Mutating an antibody Fv against a bacterial DUF2190 domain-containing protein

The target, a DUF2190 domain-containing protein (possibly just one domain): MQPLNKNYVAEDATAQYLIAKAGTTNEKTLKSDAAAVNQLGVICQPGTVAIGDRTDITILGEAEVLCAGNIDAGKSFTSDGAGKAVAANAGERATGIVLEAGAATRIVRCLVIPHTA

The starting Fv, numbered sequentially along each chain: VH: EVQLVESGGALVQPGRSLRLSCAASGFTFSKKHMHWVRQAPGKGLEWVSGIDVHGHPLGYADSVKGRFTISRDNAKNSLYLQVNSLRAEDTALYYCVKESPTITEEIIGLLYFDYWGQGTLVTVSS VL: DIVMTQFPLSLPVTPGEPASISCRSSQSLISDLGENVLDWYLQKPGQSPQLLIYLVSHRASGVPDRFSGSGSGTDFTLKISRVEAEDVGVYYCMQYLELPTFGQGTRLEIK

The two are predicted to dock like this:
């Protein structure tokens, strides 16, 4: 299955493998944080993305995400304060599901599928 | 200015429990991973535990697993460590520690401890 | 657990001379992002630890340029080009590739 990617204008600095949330308009994006309930998906644009530049985000399907903590394979993930993946608690808005075990500093395969964990 | 102020350390007998606290200010506490690091008198540093922004423990050192529980209250900007079944080897100064920001314009995945408290002393003696 | 081993454990130096501290990890510290997740801390007498160097070679804010770090994989070095009296203390390396672990510490003292 090929992922669905969509292009956005970054309103703050971000990078490949980080979780993105909705920006101030429907064509803009912000790096996600721990309070976000409006997560869009995972940045797939290689490298770093400067404020004002365009970036591709995987909004549905397989992607790769940078983890900040332990996440068992098959579990829902959400954002930490800097757009990295951490395990989602029950009832939290999740960006998707990790397809392999996550740990701090790991980039893991995931399925971007926004849902409530 | 970032400040981390620990409390709750005491002189106690083996087998007792304590609850250590850390009051945080000068940053958005709810957006940062937090940690406890301890140092036995005259010894080196030992990471004890860490906790993510959602209150999920990142893990525990093997020496404290099953006895210590890390927690946080984001509404009160506070980090906690419940230390149960204390042993002589748990005698240490316990530091509250803030994890770094994750990204700069040039670097993804920063991981270091940028601010440390002054510590709270736990002494376990019979 | 990743074991961090420091050499030497005690380092007496004459002021103005260079110092070198080694840190070895039991496994590679290279993350999936290609960075070695190895940091250095200094604990001055009577103080809490403070960050000195992060990701092998990056100096923290306010750290003098006489401090430098190098290395990759499992072998890392902290160098002080000219030791000053204020550099006295215990130096720790730390890995954060997995759950953090510290080296034993290297005590730097003025002769």

All structures and binding outcomes here are predictions, with no affinity measurements behind them.

1. Heavy-chain Pro101Tyr with light-chain His58Asn gives a much better predicted binder. Proline has no stable contact, whereas the tyrosine in CDR-H3 rests against target Ala82, and heavy-chain Asp52 now meets target Val86. Light-chain position 58 stays out of contact, so the added aromatic surface is the likelier cause, though it is not tested alone. This mutant becomes the baseline.

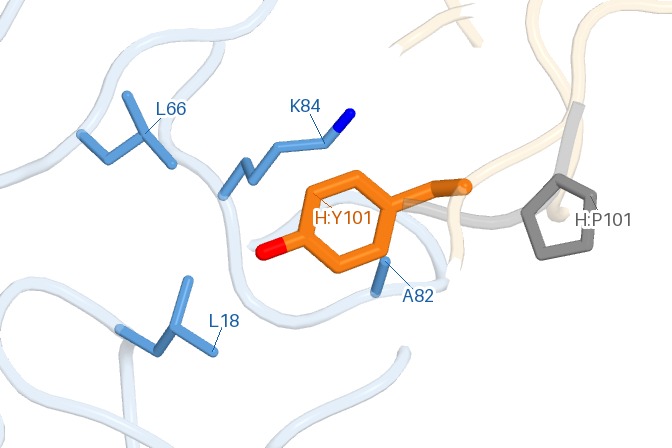
Heavy-chain Pro101Tyr, with the old side chain gray, the new one orange, and target Leu18, Leu66, Ala82 and Lys84 blue. Dashes in these pictures mark polar contacts in a single prediction; the description keeps to bonds found in a majority of the models.

2. Heavy-chain Glu99Trp plus light-chain Asp32Gln is strongly disfavored by the calculation. In the baseline, Glu99 grazes target Lys84, while Asp32 in CDR-L1 forms a salt bridge with target Arg106 and a hydrogen bond to the target Ile107 backbone. The mutant cannot be placed reliably, so lost charge and excess bulk are only possible explanations.

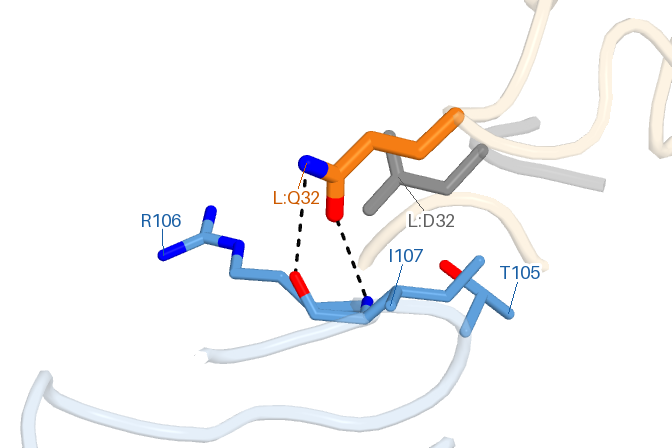
Light-chain Asp32Gln beside target Thr105, Arg106 and Ile107.

3. With heavy-chain Tyr101Trp and light-chain Leu97Ser, the predicted effect is neutral. The larger ring keeps target Ala82 and also reaches Leu18 and Lys84. Serine in CDR-L3 preserves the hydrogen bond to target Thr105, which uses the binder's backbone. The extra contact brings no net gain, and the baseline stands.

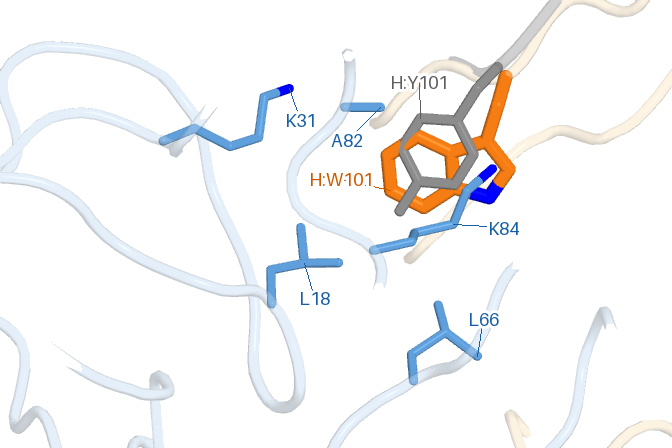
Heavy-chain Tyr101Trp with target Leu18, Ala82 and Lys84.

4. The modelled interface improves with heavy-chain Val53Thr and Ile103Asp plus light-chain Leu99Pro. Ile103 lies against target Thr14 and Lys31; aspartate instead pairs with that lysine's positive charge, plausibly a better match. Heavy-chain Ile108 also gains target Ala13, Thr14 and Leu18. Thr53 sits more loosely on target Asp80 than valine, heavy-chain His54 loses target Glu92, and position 99 has no stable contact either way. All three mutations enter the baseline.

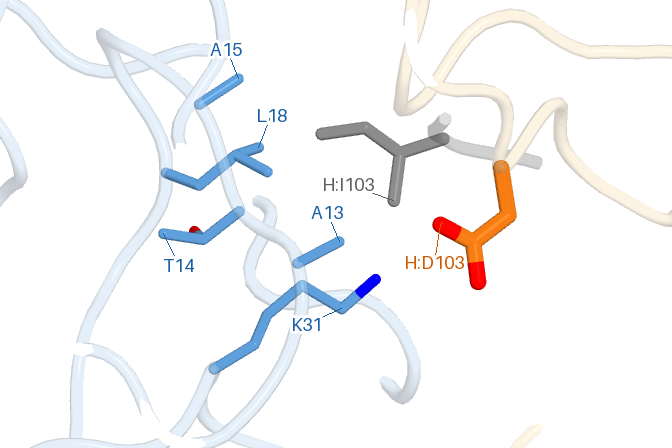
Heavy-chain Ile103Asp with target Thr14, Leu18 and Lys31.

5. Heavy-chain His33Tyr and Leu111Pro with light-chain Asn58Lys make a poorer predicted binder. Tyrosine in CDR-H1 reproduces histidine's contacts with target Ala68 and Asp80, hydrogen bond included. Pro111 firms up a marginal contact with target Thr105, and Lys58 stays off the target. The contacts do not explain the decline.

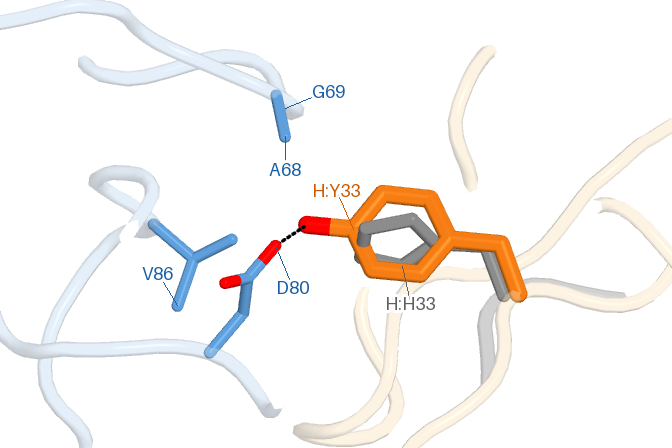
Heavy-chain His33Tyr near target Ala68, Asp80 and Val86.

6. Heavy-chain Gly59Leu and Gly109Leu join light-chain Leu97Gln, and the modelled interface deteriorates sharply. Position 109 loses its backbone hydrogen bond to target Lys84, and position 97 loses its own to target Thr105. Position 59 only skims target Asn70 either way. CDR-H3 may need glycine's small size or flexibility to bring its backbone close.

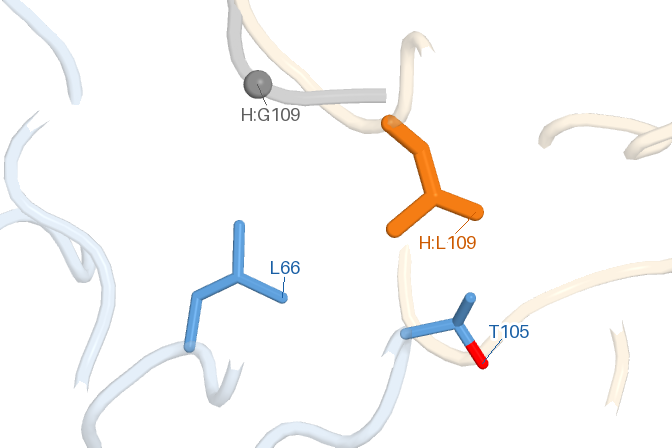
Heavy-chain Gly109Leu near target Leu66 and Thr105, with the old binder superimposed on the new pose.

7. The mutant carrying heavy-chain Tyr101Phe and Ile108Gly with light-chain Asp32Asn is expected to be a much weaker binder. Glycine gives up isoleucine's packing across target Ala13, Thr14, Ala15 and Leu18. CDR-H3 also loses its links to target Lys31, Thr48 and Lys84, suggesting that Ile108 anchors the loop. Neutral Asn32 holds target Ile107 but forfeits the Arg106 salt bridge, while Phe101 still covers target Ala82.

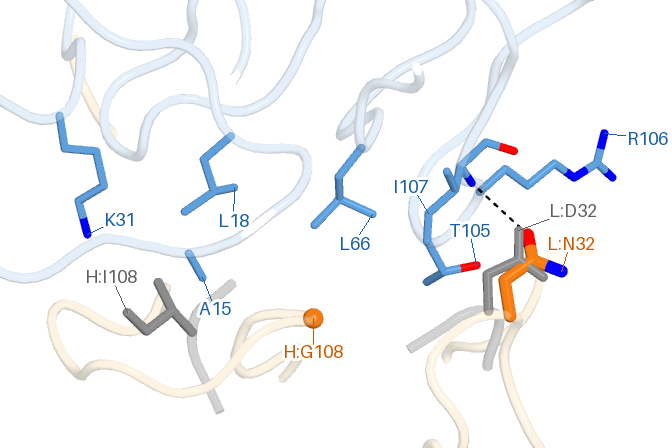
Light-chain Asp32Asn and heavy-chain Ile108Gly with target Ala15, Leu18, Arg106 and Ile107.

8. For heavy-chain Lys31Tyr, Asp52Tyr and His54Lys, the predicted effect is strongly negative. Tyr31 still touches target Asp33 but cannot keep the salt bridge, and light-chain Leu97 loses its bond to target Thr105. In return, Tyr52 bonds to the target Asn70 backbone and Lys54 pairs with target Glu92. The losses, or the cost of fitting the rings, may outweigh these gains.

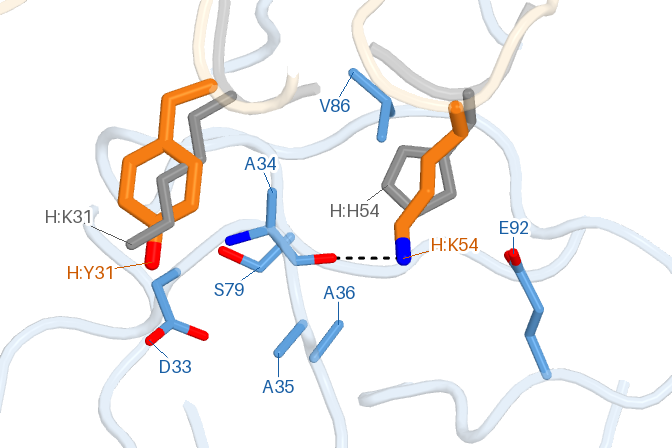
Heavy-chain His54Lys and Lys31Tyr with target Asp33, Ala34 and Glu92.

9. Heavy-chain His54Arg with light-chain Tyr96His leaves predicted binding about the same. Arginine in CDR-H2 retains the contacts with target Thr78, Val86 and Asn89 and adds a salt bridge to Glu92. Both residues at position 96 merely brush target Thr105. Pairing charges means shedding bound water, which may offset the gain. Neither mutation is kept.

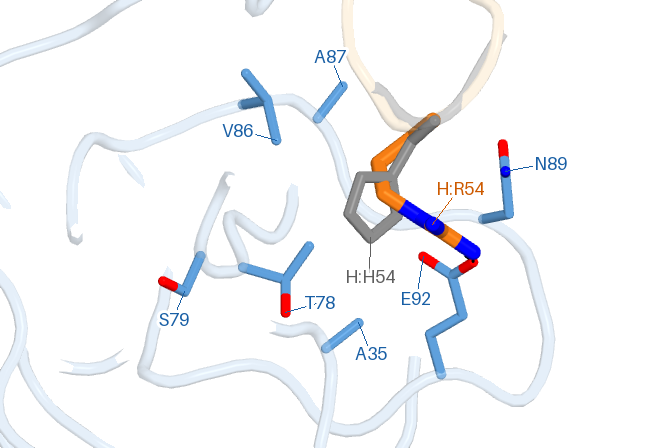
Heavy-chain His54Arg with target Thr78, Val86, Asn89 and Glu92.

10. The calculation disfavors heavy-chain His56Asn, Leu58Met and Glu106Arg. Asn56 still bonds to the target Ala87 backbone, but lacks histidine's packing there and its hydrogen bond to target Asn89. Met58 keeps the backbone bond to target Asn70, and position 106 remains at the fringe of target Thr48, so the missing histidine ring is the most visible suspect.

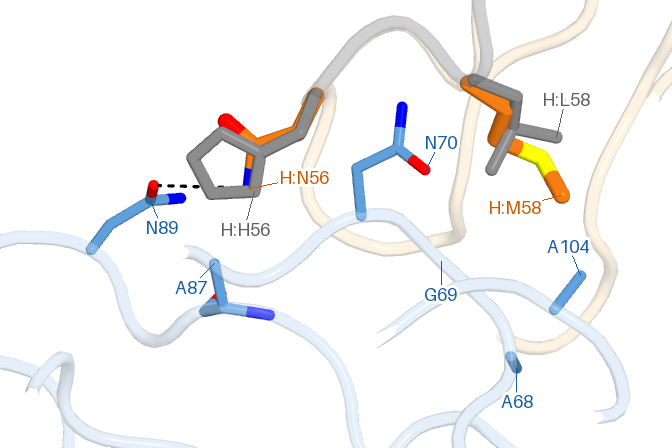
Heavy-chain Leu58Met and His56Asn with target Asn70, Ala87 and Asn89.

11. Heavy-chain His33Ile, Asp103Tyr and Glu105Tyr yield a far poorer predicted binder. Isoleucine loses histidine's packing and hydrogen bond with target Asp80. Tyr103 trades the target Lys31 salt bridge for contact with Ala13 and Thr14, while heavy-chain Ile108 loses those same target residues and Leu18. Tyr105 preserves the backbone bond to target Thr48.

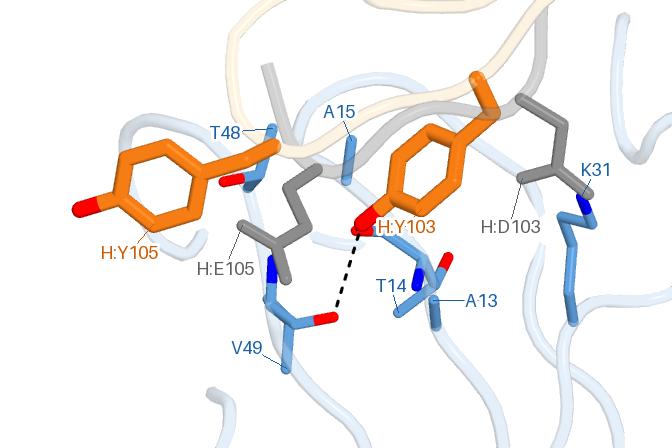
Heavy-chain Asp103Tyr and Glu105Tyr with target Ala13, Thr14, Lys31 and Thr48.

12. With heavy-chain Ser30Leu and Asp52Gly, the Fv is expected to be a far weaker binder. In the baseline, Ser30 has no lasting contact and Asp52 leans on target Val86. No trustworthy complex emerges for the mutant, so the idea that glycine loosens CDR-H2 remains a guess.

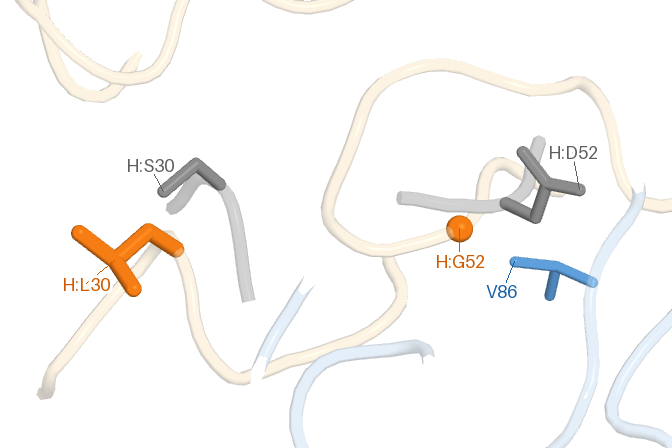
Heavy-chain Asp52Gly and Ser30Leu with target Val86.

13. Heavy-chain His33Ile, Ile107Asn and Leu111Tyr are heavily disfavored by the calculation. Ile33 again lets go of target Asp80, Asn107 loses a faint contact with target Thr48, and the salt bridge to target Lys31 disappears. Tyr111 adds a hydrogen bond to target Lys84, apparently too little to compensate. Suspicion of His33Ile grows, although it never appears alone.

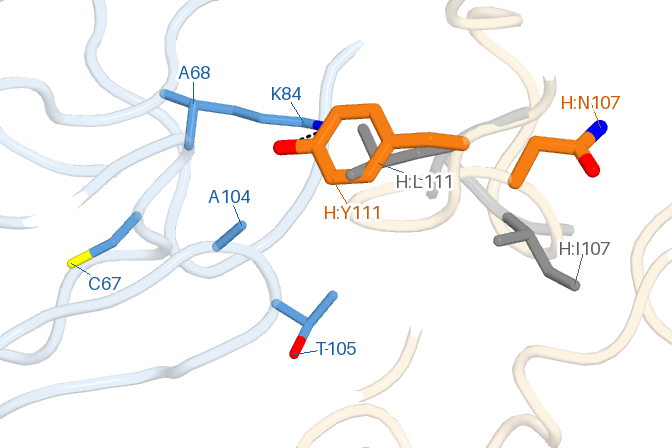
Heavy-chain Leu111Tyr and Ile107Asn with target Lys84, Ala104 and Thr105.

14. Heavy-chain His54Arg and Leu111Phe with light-chain Val37Leu have a positive predicted effect. Arg54 again pairs with target Glu92 and now reaches Ala35. The longer Leu37 meets target Thr105, which valine does not, while Phe111 gives up leucine's marginal contacts. Since His54Arg brings no net gain in mutant 9, its partners probably matter. This combination becomes the baseline.

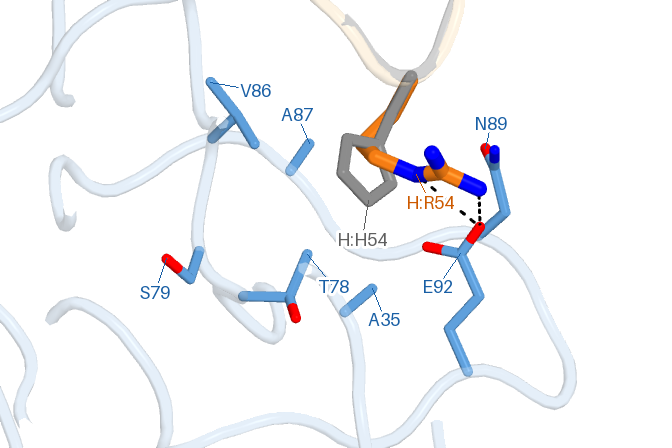
Heavy-chain His54Arg with target Ala35, Thr78, Val86 and Glu92.

15. The modelled interface deteriorates greatly with heavy-chain Tyr101Val and light-chain Asp32Ile. Valine loses tyrosine's packing against target Gly81 and Ala82 and its bond to the Gly81 backbone. Ile32 finds nonpolar contact with target Tyr17 and Ile107 but sacrifices the Arg106 salt bridge and Ile107 hydrogen bond. Contacts with target Asp33, Ala35 and Asn70 also suffer.

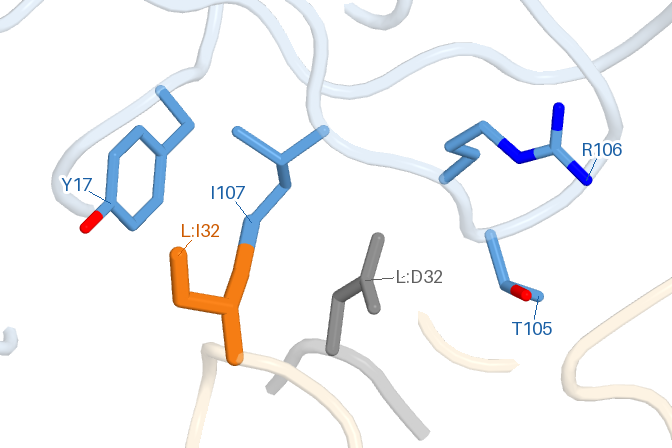
Light-chain Asp32Ile with target Tyr17, Arg106 and Ile107.

16. Heavy-chain Leu58Arg and Asp103Tyr with light-chain Asp32Glu are neither favored nor disfavored by the calculation. Glutamate preserves aspartate's bonds to target Arg106 and Ile107. Tyr103 exchanges its salt bridge for packing against target Leu18, Lys31 and Ala82 and a bond to the Ala82 backbone. Arg58 keeps target Asn70 and adds Ala104, while losses at target Ala13, Ala35 and Ala87 may cancel the gains. The baseline is unchanged.

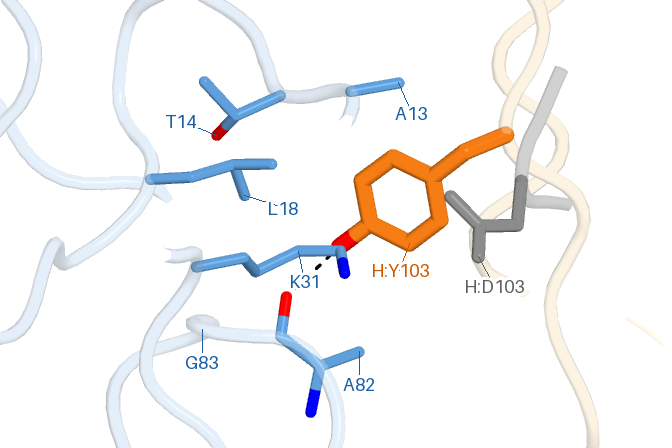
Heavy-chain Asp103Tyr with target Leu18, Lys31 and Ala82.

The best design is mutant 14, a far better predicted binder than the start, with a confidently modelled interface. It carries heavy-chain Val53Thr, His54Arg, Pro101Tyr, Ile103Asp and Leu111Phe, and light-chain Val37Leu, His58Asn and Leu99Pro.

Its sequence: VH: EVQLVESGGALVQPGRSLRLSCAASGFTFSKKHMHWVRQAPGKGLEWVSGIDTRGHPLGYADSVKGRFTISRDNAKNSLYLQVNSLRAEDTALYYCVKESYTDTEEIIGLFYFDYWGQGTLVTVSS VL: DIVMTQFPLSLPVTPGEPASISCRSSQSLISDLGENLLDWYLQKPGQSPQLLIYLVSNRASGVPDRFSGSGSGTDFTLKISRVEAEDVGVYYCMQYLEPPTFGQGTRLEIK

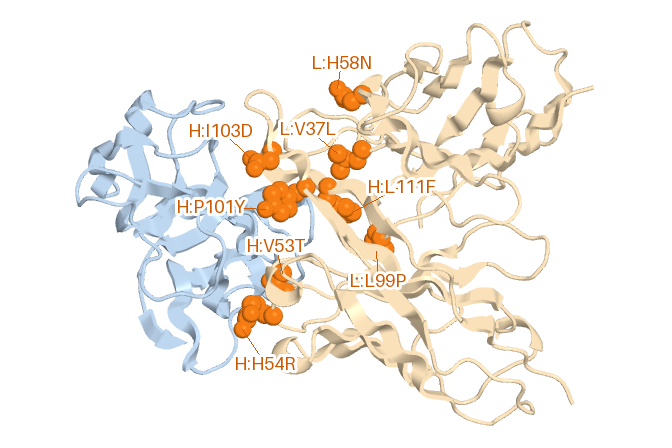
The final complex, with the target pale blue, the binder pale orange and side chains that differ from the start as orange spheres.

Because mutations come in groups, each positional preference is an inference. In heavy-chain CDR-H3, the predictions favor an aromatic residue at 101 over target Ala82, hydrophobic Ile108 on the patch around target Ala15 and Leu18, and Gly109 beside target Lys84. Asp103 suits target Lys31, although tyrosine is tolerated in one combination. Elsewhere on the heavy chain, they favor Lys31 facing target Asp33, His33 at target Asp80, Asp52 at target Val86 and His56 at target Ala87 and Asn89. Arg54 fits target Glu92, but that salt bridge does not guarantee a gain.

On the light chain, the predictions favor an acid at 32 for target Arg106, leucines at 33 and 37 against target Ile107 and Thr105 respectively, and an intact backbone bond from 97 to target Thr105. They disfavor combinations that remove that acid, replace heavy-chain His33 or Asp52, strip the side chain from heavy-chain Ile108 or add bulk at heavy-chain Gly109, even where new contacts appear.